# A minibinder on the helical face of a pentatricopeptide repeat protein

The surface this binder covers is mostly helical, with basic and polar side chains surrounding a patch of alanine and isoleucine. It belongs to a pentatricopeptide repeat-containing protein from Pentapetalae, and the binder is an 89-residue miniprotein. All structures and binding effects here are computed predictions, not experimental findings.

Target sequence: MIRKRTNDRSTNRKQPSSLWKNCNNLRALKQIHANIIIKGFNSNRAALRELIFAGAMTISGVINYAHQMFAQITEPDVFMWNTMIRGSSQSQNPSKVVLLYTQMENRGVKPDKFTLY

Starting binder: MSLLEEVKEVFEKYFPGNPELAKNFSDLFTIMGVTDLDDVEEFVEFLSNAANTFEVPSSDDESDSEITEILVEFVDELKELLEIFKAQS

This is the structural model for those sequences.
Amino acid sequence: MIRKRTNDRSTNRKQPSSLWKNCNNLRALKQIHANIIIKGFNSNRAALRELIFAGAMTISGVINYAHQMFAQITEPDVFMWNTMIRGSSQSQNPSKVVLLYTQMENRGVKPDKFTLY
Amino acid sequence: MSLLEEVKEVFEKYFPGNPELAKNFSDLFTIMGVTDLDDVEEFVEFLSNAANTFEVPSSDDESDSEITEILVEFVDELKELLEIFKAQS
């Protein structure tokens, strides 16, 4: 059976949420990242939080890419810091955990009860 | 001479006139860790997919329309560059 693309409706969506459903590897993460950058969502805090969470927590084995994305964020919020710290801890990267915590404090972002949990 | 240097020249062609886009693409290129031809092909594929899979905003906002046109031209030039390098190898 061959599908025809004659009537794309809004319910037949190319939205970020549908891209996230199949985001289970580095290639899918890179595609979502490119979509965010190209559409100008690089200042959208919610999109950045989802991107960082996927790279640091959801997808196994891509924490280095998450660090690269995080390094380019101008003023990361507490959620993003906590996500990177937790993801680095789970990826057995204890020197990165200490570095991230130190950087968080040096930038004046106050750790909360989730930072080390 | 190398593909990576040629890609940088395409960035410079489109980025000096579009500083916001230049920063966005430079950041993305850096973050993706592009080191060889396969990385450049993957980078261009991601940009092509992003430019072609979303509805283009139709609005009076010139910055949105100009960005979309520049993205299509930029991706097309990168695709042409890749085809040239493939034909020579």
């Amino acid at each position: 059976m061959i599908r025809k693309r004659t009537n794309d409706r809004s319910t037949n969506r190319k939205q970020p949420s549908s891209l996230w459903k199949n985001c289970n590897n580095l290639r899918a993460l890179k595609q979502i990242h490119a979509n965010i950058i190209i559409k100008g969502f690089n200042s959208n805090r919610a999109a950045l939080r989802e991107l960082i969470f996927a790279g640091a927590m959801t997808i196994s084995g891509v924490i280095n890419y998450a660090h690269q994305m995080f390094a380019q964020i101008t003023e990361p919020d507490v959620f993003m810091w906590n996500t990177m710290i937790r993801g680095s801890s789970q990826s057995q990267n204890p020197s990165k955990v200490v570095l991230l915590y130190t950087q968080m404090e040096n930038r004046g972002v106050k750790p909360d009860k989730f930072t080390l949990y | 001479m190398s593909l990576l240097e040629e890609v940088k020249e395409v960035f410079e062609k489109y980025f000096p006139g579009n500083p916001e886009l230049a920063k966005n693409f430079s950041d993305l290129f850096t973050i993706m860790g592009v080191t060889d031809l396969d990385d450049v092909e993957e980078f261009v594929e991601f940009l092509s997919n992003a430019a072609n899979t979303f509805e283009v905003p139709s609005s009076d906002d010139e910055s949105d329309s100009e960005i979309t046109e520049i993205l299509v031209e930029f991706v097309d030039e990168l695709k042409e560059l890749l085809e040239i390098f493939k034909a020579q190898s």

Binder helix 2 lies against target H33, A34 and I38 and reaches across to Y65, Q68, M69 and Q72. Helix 3 runs from target R27 to K39, and helix 4 contributes a leucine at I38. Edits always name binder residues, and each trial is built on the running best and compared with it.

## Helices 2 and 3, from target R27 to I38

Trial 1 is L28→M + L47→R + A50→S + E55→K. L28 rests on target H33 and A34, L47 on I38, and A50 on N35 and I38, while E55 has no lasting contact. Given these edits, predicted binding drops, and the binder cannot be placed reliably. Putting a charge and a hydroxyl beside an isoleucine probably spoils a hydrophobic contact, though the edits cannot be separated.

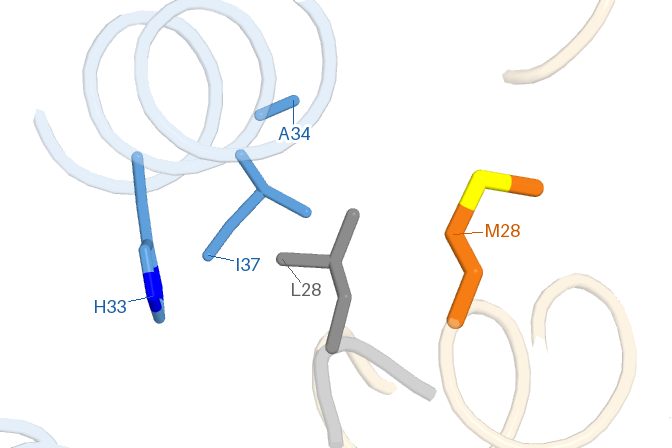
L28→M overlaid on the earlier pose near target H33, A34 and I37, with the old side chain gray, the new one orange and target residues blue. Here and below, any dashes link polar atoms that lie close in one sampled model; only those that persist from model to model count as bonds in the text.

Trial 2 is N24→L + F25→L + E42→V + A50→E. N24 grazes target I37 and N42, F25 and A50 meet target I38, and E42 forms a salt bridge with target R27. With these applied, binding is expected to go down sharply, leaving no dependable pose. Valine cannot pair with arginine, and glutamate brings bulk and charge where a methyl group sat. Either could be costly.

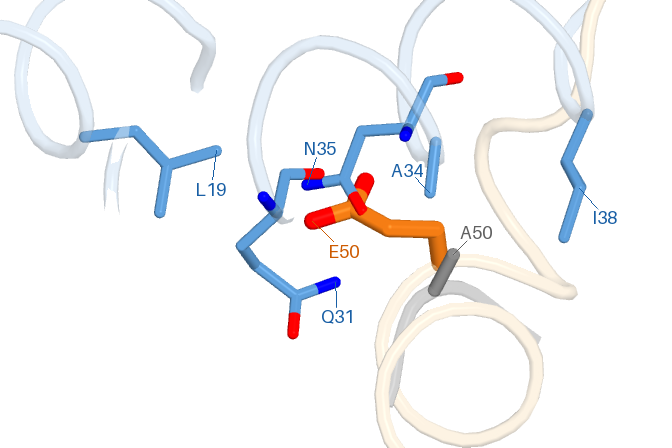
A50→E overlaid on the earlier pose, with target Q31, A34, N35 and I38.

Trial 3, F25→L + E42→K, changes the ring against target I38 and the acid paired with target R27. The model gives greatly impaired binding and no settled complex. Lysine would face a like charge, which makes it a natural suspect, but the smaller residue at 25 is not excluded.

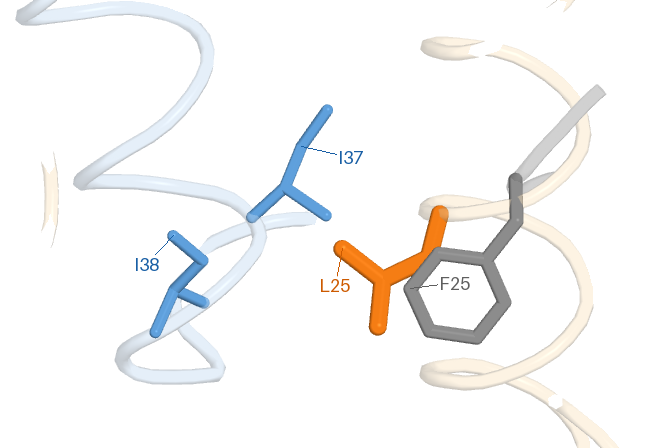
F25→L beside target I37 and I38.

Trial 4 is M32→N + E42→V. M32 lies along target K30, and E42 again gives up its pairing with target R27. This variant is discarded, as it is predicted to bind far worse. Its position is uncertain, but plausibly it misses both the salt bridge and the methionine's cover over the lysine's aliphatic stem.

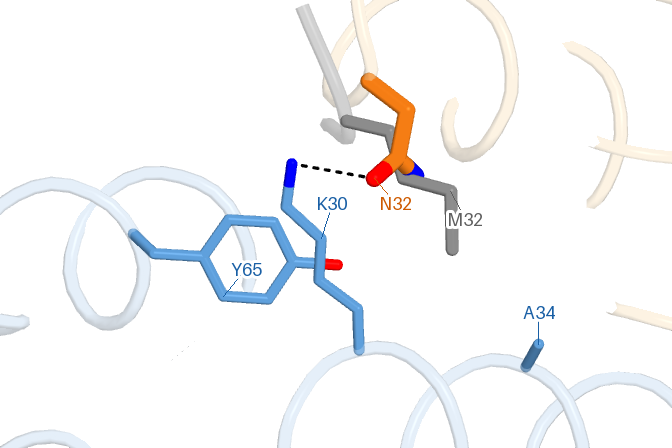
M32→N near target K30, A34 and Y65.

## The target H33–Y65 patch and the flanks of I38

Trial 5 is D27→S + I31→V + E42→W + F54→H. D27 touches target Q72, and I31 nestles among target H33, Y65, Q68, M69 and Q72. E42 pairs with target R27, and F54 leans on K39. Modelled binding falls steeply, and no clear docking emerges. Valine may underfill the patch, but the acid at 42 is gone too, so the cause is ambiguous.

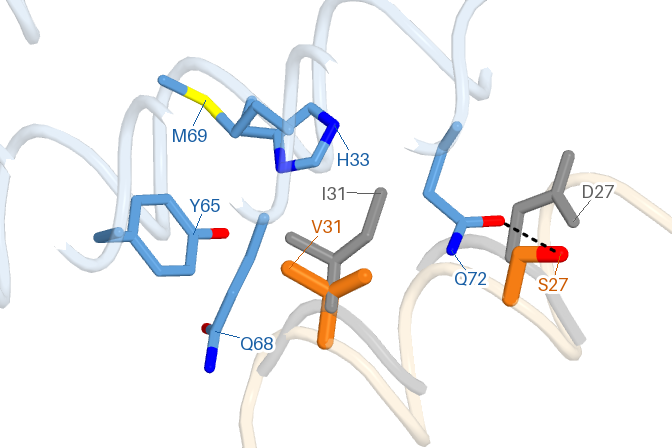
I31→V and D27→S with target H33, Y65, Q68, M69 and Q72.

Trial 6 is D27→K + I31→Q + E45→K + F46→Y. Besides the same helix 2 pair, it alters E45, also salt-bridged to target R27, and F46, which spans target R27, K30 and Q31 and makes a backbone hydrogen bond with that glutamine. Apply these, and predicted binding goes far down, with no trustworthy pose. Reversed charges near a basic surface and extra polarity at packed positions are all credible causes.

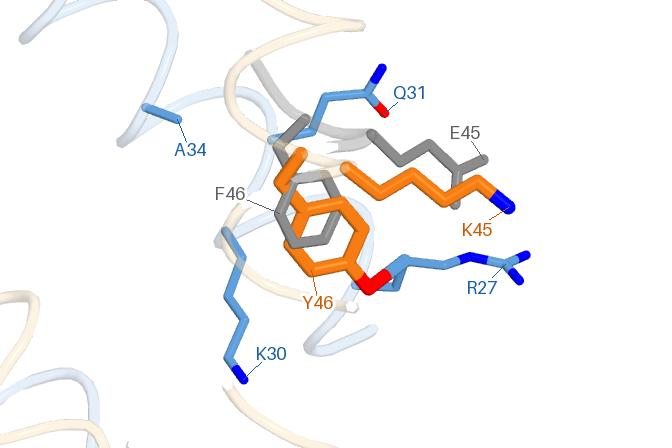
F46→Y and E45→K with target R27, K30, Q31 and A34.

Trial 7, F25→Y + A50→K, enlarges two residues that contact target I38. The computed result is severely impaired binding, without a well-defined complex. Alanine at 50 lets helix 3 approach target N35 and I38 closely, and a lysine may simply hold it off. The tyrosine hydroxyl could add to the penalty.

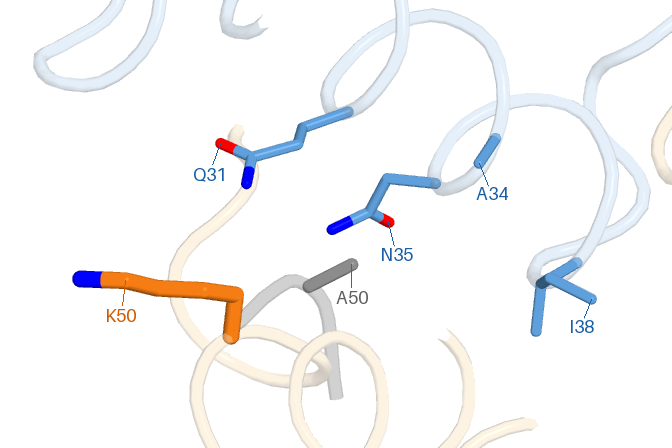
A50→K among target Q31, A34, N35 and I38.

Trial 8 is N24→E + I31→G. N24 only brushes target I37 and N42, whereas I31 fills the patch between target H33 and Y65. The variant is set aside: it is predicted to bind much worse and finds no convincing position. Glycine empties that patch and tends to destabilize helices, so I suspect it more than the glutamate.

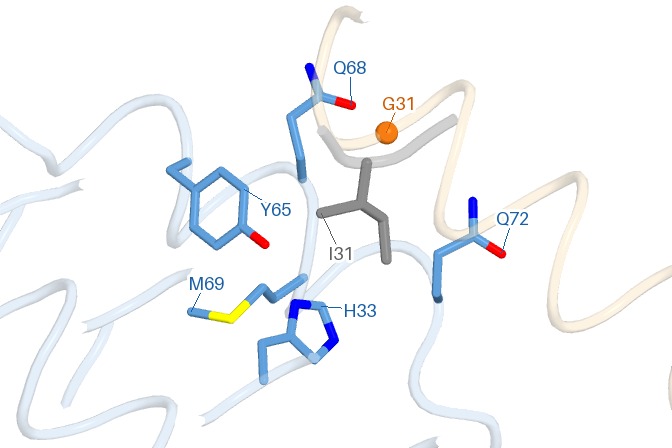
I31→G overlaid on the earlier pose, with target H33, Y65, Q68, M69 and Q72.

Trial 9, N24→H + L71→R, replaces the same peripheral asparagine and the helix 4 leucine that meets target I38. Predicted binding drops, and the pose is again unresolved. A long, positively charged arginine may sit poorly near target I38 and K39, although the histidine could contribute. The starting design is still the running best.

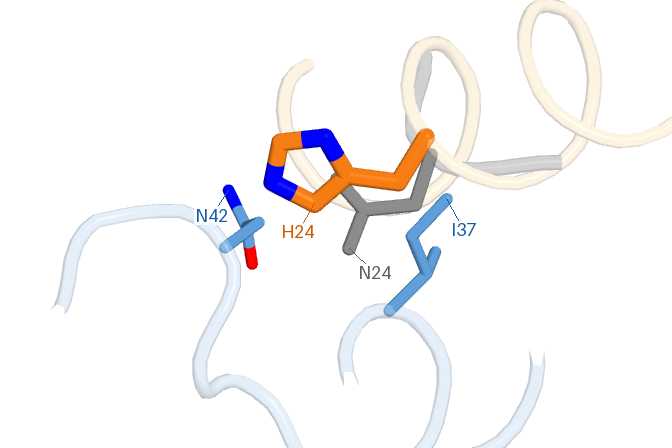
N24→H beside target I37 and N42.

## The far end of helix 3 and the rim of the interface

Trial 10 is A51→V + V56→A, and neither original residue holds a steady contact with the target. With both applied, binding is expected to go up greatly, and this becomes the running best. The binder shifts, and V51 now presses against target I38, while A56 makes no persistent contact. The added hydrophobic packing is the likeliest explanation, but trimming position 56 may help the helix settle.

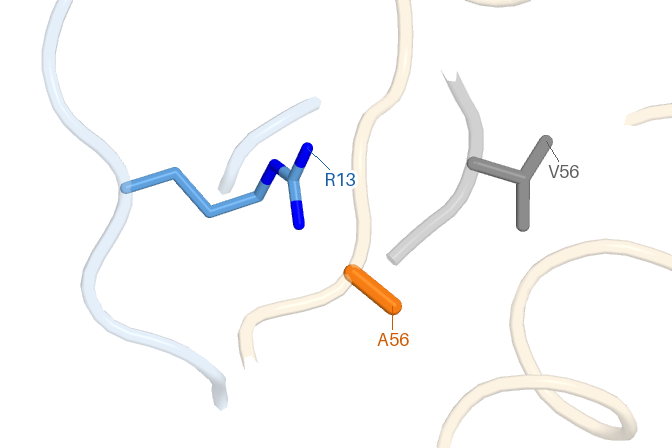
V56→A near target R13, with the old binder overlaid on the new pose.

Trial 11 is P57→T + L71→Q. P57 has no regular partner on the target, and L71 lies against target I38. The model returns impaired binding, so neither edit is kept here. The pose moves, with Q71 still against target I38 and now hydrogen-bonded to its backbone, and T57 without a steady contact. These contacts do not explain the loss, and a new hydrogen bond evidently guarantees nothing.

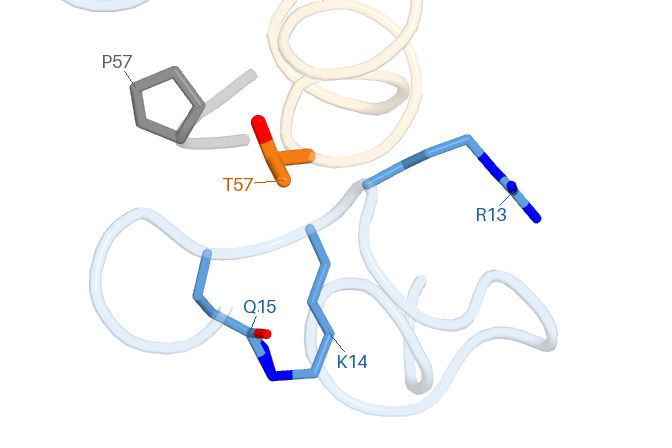
P57→T near target R13, K14 and Q15, with the old binder overlaid on the new pose.

Trial 12, Y14→Q + E55→Y, edits helices 1 and 3 at positions with no sustained target contact. This one is dropped, being predicted to bind far worse, with no reliable placement. The contacts offer no explanation. Y14 might support the binder's own fold, or the charge of E55 might suit this basic target from a distance.

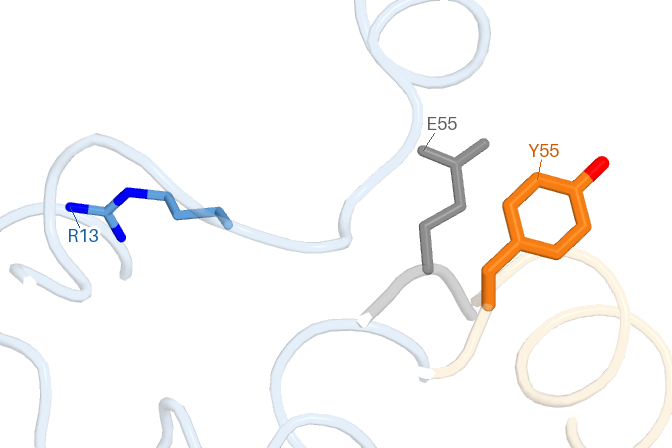
E55→Y near target R13.

Trial 13 is F25→W + E42→R + F54→E + S63→N. F25 now touches both target I37 and I38, E42 pairs with target R27, F54 covers K39, and S63 has no steady partner. Computed binding plunges, and the complex is poorly defined. Arginine facing arginine should repel, tryptophan may crowd the isoleucines, and position 54 loses its ring, so no single edit can be blamed.

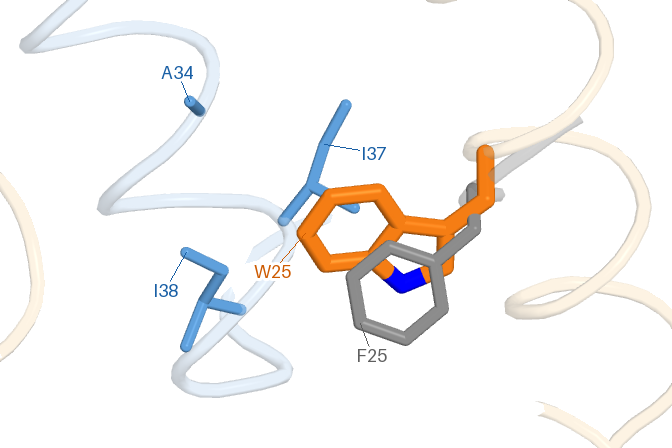
F25→W with target A34, I37 and I38.

Trial 14, E45→L + E55→I, removes an acid bridged to target R27 and another with no fixed partner. If these are applied, predicted binding goes down heavily, and no firm pose remains. Losing the salt bridge is a reasonable explanation. However, the other variants that replace E55 also fare worse, so overall negative charge may matter as well.

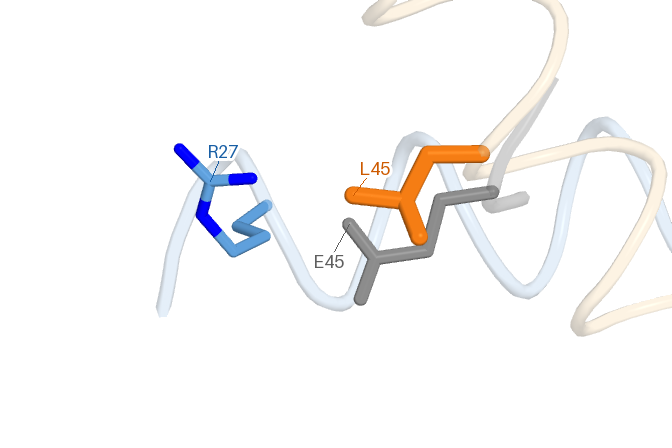
E45→L beside target R27.

## Helix 2 along target I37

Trial 15 is F25→L + N52→D. F25 rests on target I37 and I38, while N52 makes no consistent contact. The model predicts improved binding, and both edits join the running best. L25 keeps only the contact with target I37, D52 finds no steady partner, and binder T53 gains a hydrogen bond to target K39. A closer fit or the extra negative charge could be responsible.

F25→L also appears in trials 2 and 3, where E42 is replaced. That contrast points toward the lost acid in those trials, although the background has changed since then.

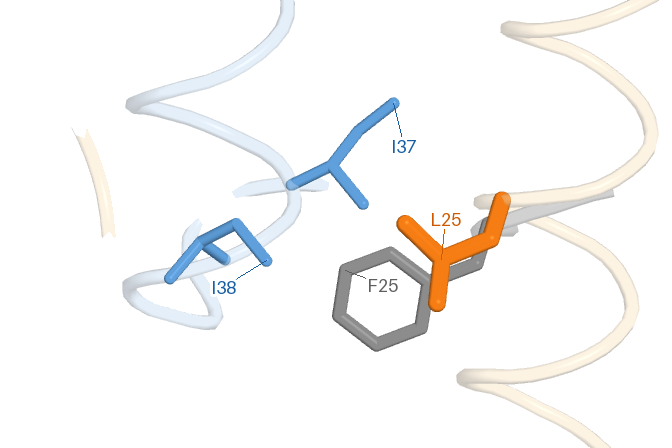
F25→L with target I37 and I38.

Trial 16 is L28→F + S59→D. L28 sits on target H33, A34 and I37, and the loop residue S59 skims target R9. The variant shows no real predicted gain or loss, and the running best stands. F28 keeps the leucine's partners, and D59 has no lasting contact. Meanwhile, binder I31 loses target H33 and binder M32 loses target K30, suggesting that the ring fits at its neighbours' expense.

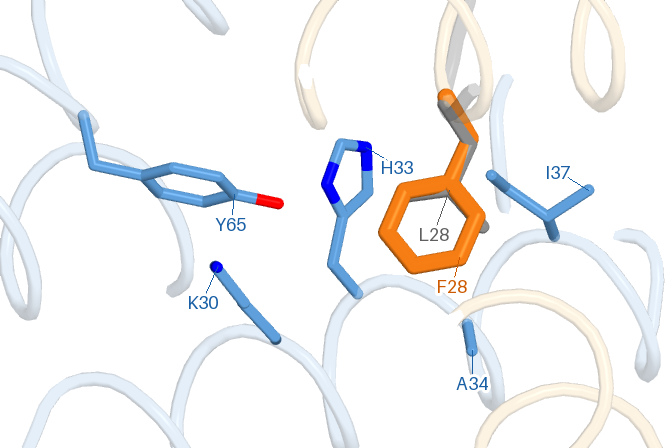
L28→F among target K30, H33, A34, I37 and Y65.

Trial 17 is L21→M + N24→D + P57→T + L71→Q. L21 just reaches target I37, and N24 by now lies against target I37 and N42, hydrogen-bonding to the latter. P57 grazes target R9, and L71 meets I38. Predicted binding rises, and all four edits are carried forward.

M21 extends over target I37 and I38. D24 contacts target I37 and F41 and makes a backbone hydrogen bond with Q72. Q71 bonds to the backbone of target I38, while T57 has no steady contact. Binder A50 gains target A34, though binder I31 loses target M69 and the T53 bond to target K39 disappears. Since P57→T + L71→Q was unfavorable in trial 11, the helix 2 edits probably drive the gain, but the trial 15 edits may also change how that pair behaves.

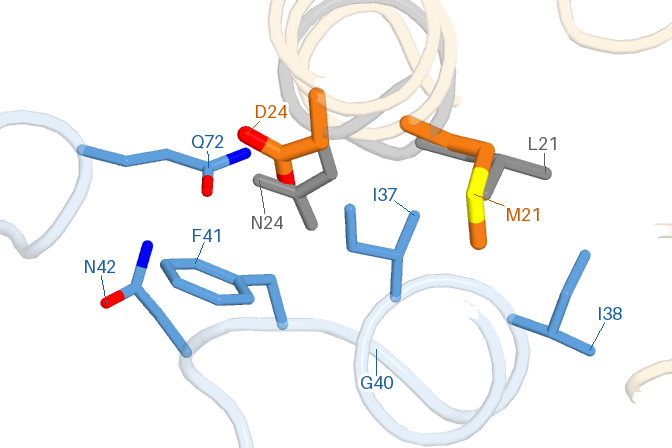
N24→D and L21→M with target I37, I38, G40, F41, N42 and Q72.

## The middle of helix 3

Trial 18 is F46→E + L47→G + A50→M + T53→M. F46 spans target R27, K30 and Q31, L47 meets target I38, A50 fits against A34, N35 and I38, and T53 lightly touches N35. With these applied, binding is expected to go down a long way.

The binder adopts a different pose. E46 forms a salt bridge with target R27, G47 makes a backbone hydrogen bond with target Q31, M50 moves to target A28 and Q31, and M53 reaches N22. None of the edited positions touches target I38, and the new polar contacts apparently cannot make up for the lost packing.

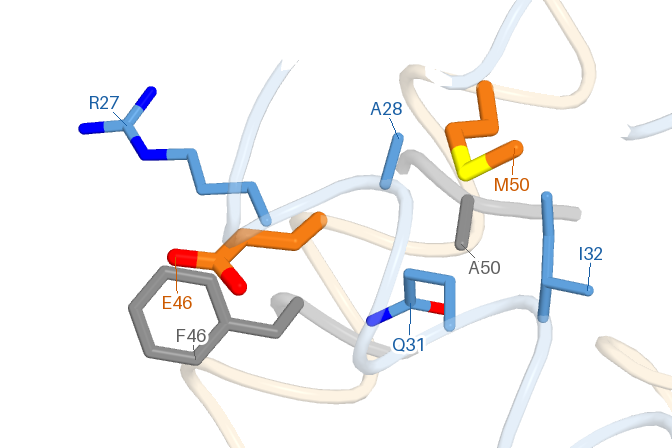
A50→M and F46→E with target R27, A28, Q31 and I32, the old binder overlaid on the new pose.

## The assembled interface

The best design overall comes from trial 17 and carries L21→M + N24→D + F25→L + A51→V + N52→D + V56→A + P57→T + L71→Q. It is predicted to bind far better than the start, and its interface is modelled with confidence.

Final binder: MSLLEEVKEVFEKYFPGNPEMAKDLSDLFTIMGVTDLDDVEEFVEFLSNAVDTFEATSSDDESDSEITEIQVEFVDELKELLEIFKAQS

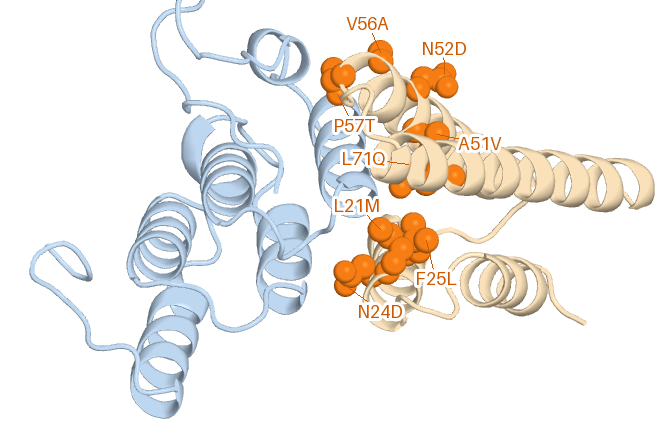
The whole final complex, with the target pale blue, the binder pale orange and side chains that differ from the start as orange spheres.

## What this target wants

The predictions favor hydrophobic cover for target I37 and I38, supplied by binder M21, L25, L28, L47, V51 and F54, with a small alanine at 50 where the helices come close. At the edge of this patch, polar D24 and Q71 are accommodated, each making a hydrogen bond that involves backbone atoms.

Toward the other end, they favor acids at binder positions 42 and 45 facing target R27. Beside these, phenylalanine at 46 covers the stems of target R27, K30 and Q31, N49 hydrogen-bonds to that glutamine, and M32 lies along K30. Isoleucine at 31 suits the patch formed by target H33, Y65 and Q68.

Because the edits all come in groups, these preferences are inferences. The predictions argue against removing or reversing the acids near target R27, putting positive charge beside target I38, enlarging binder position 50, and making position 31 smaller or polar. They also favor keeping E55, even though it shows no steady contact.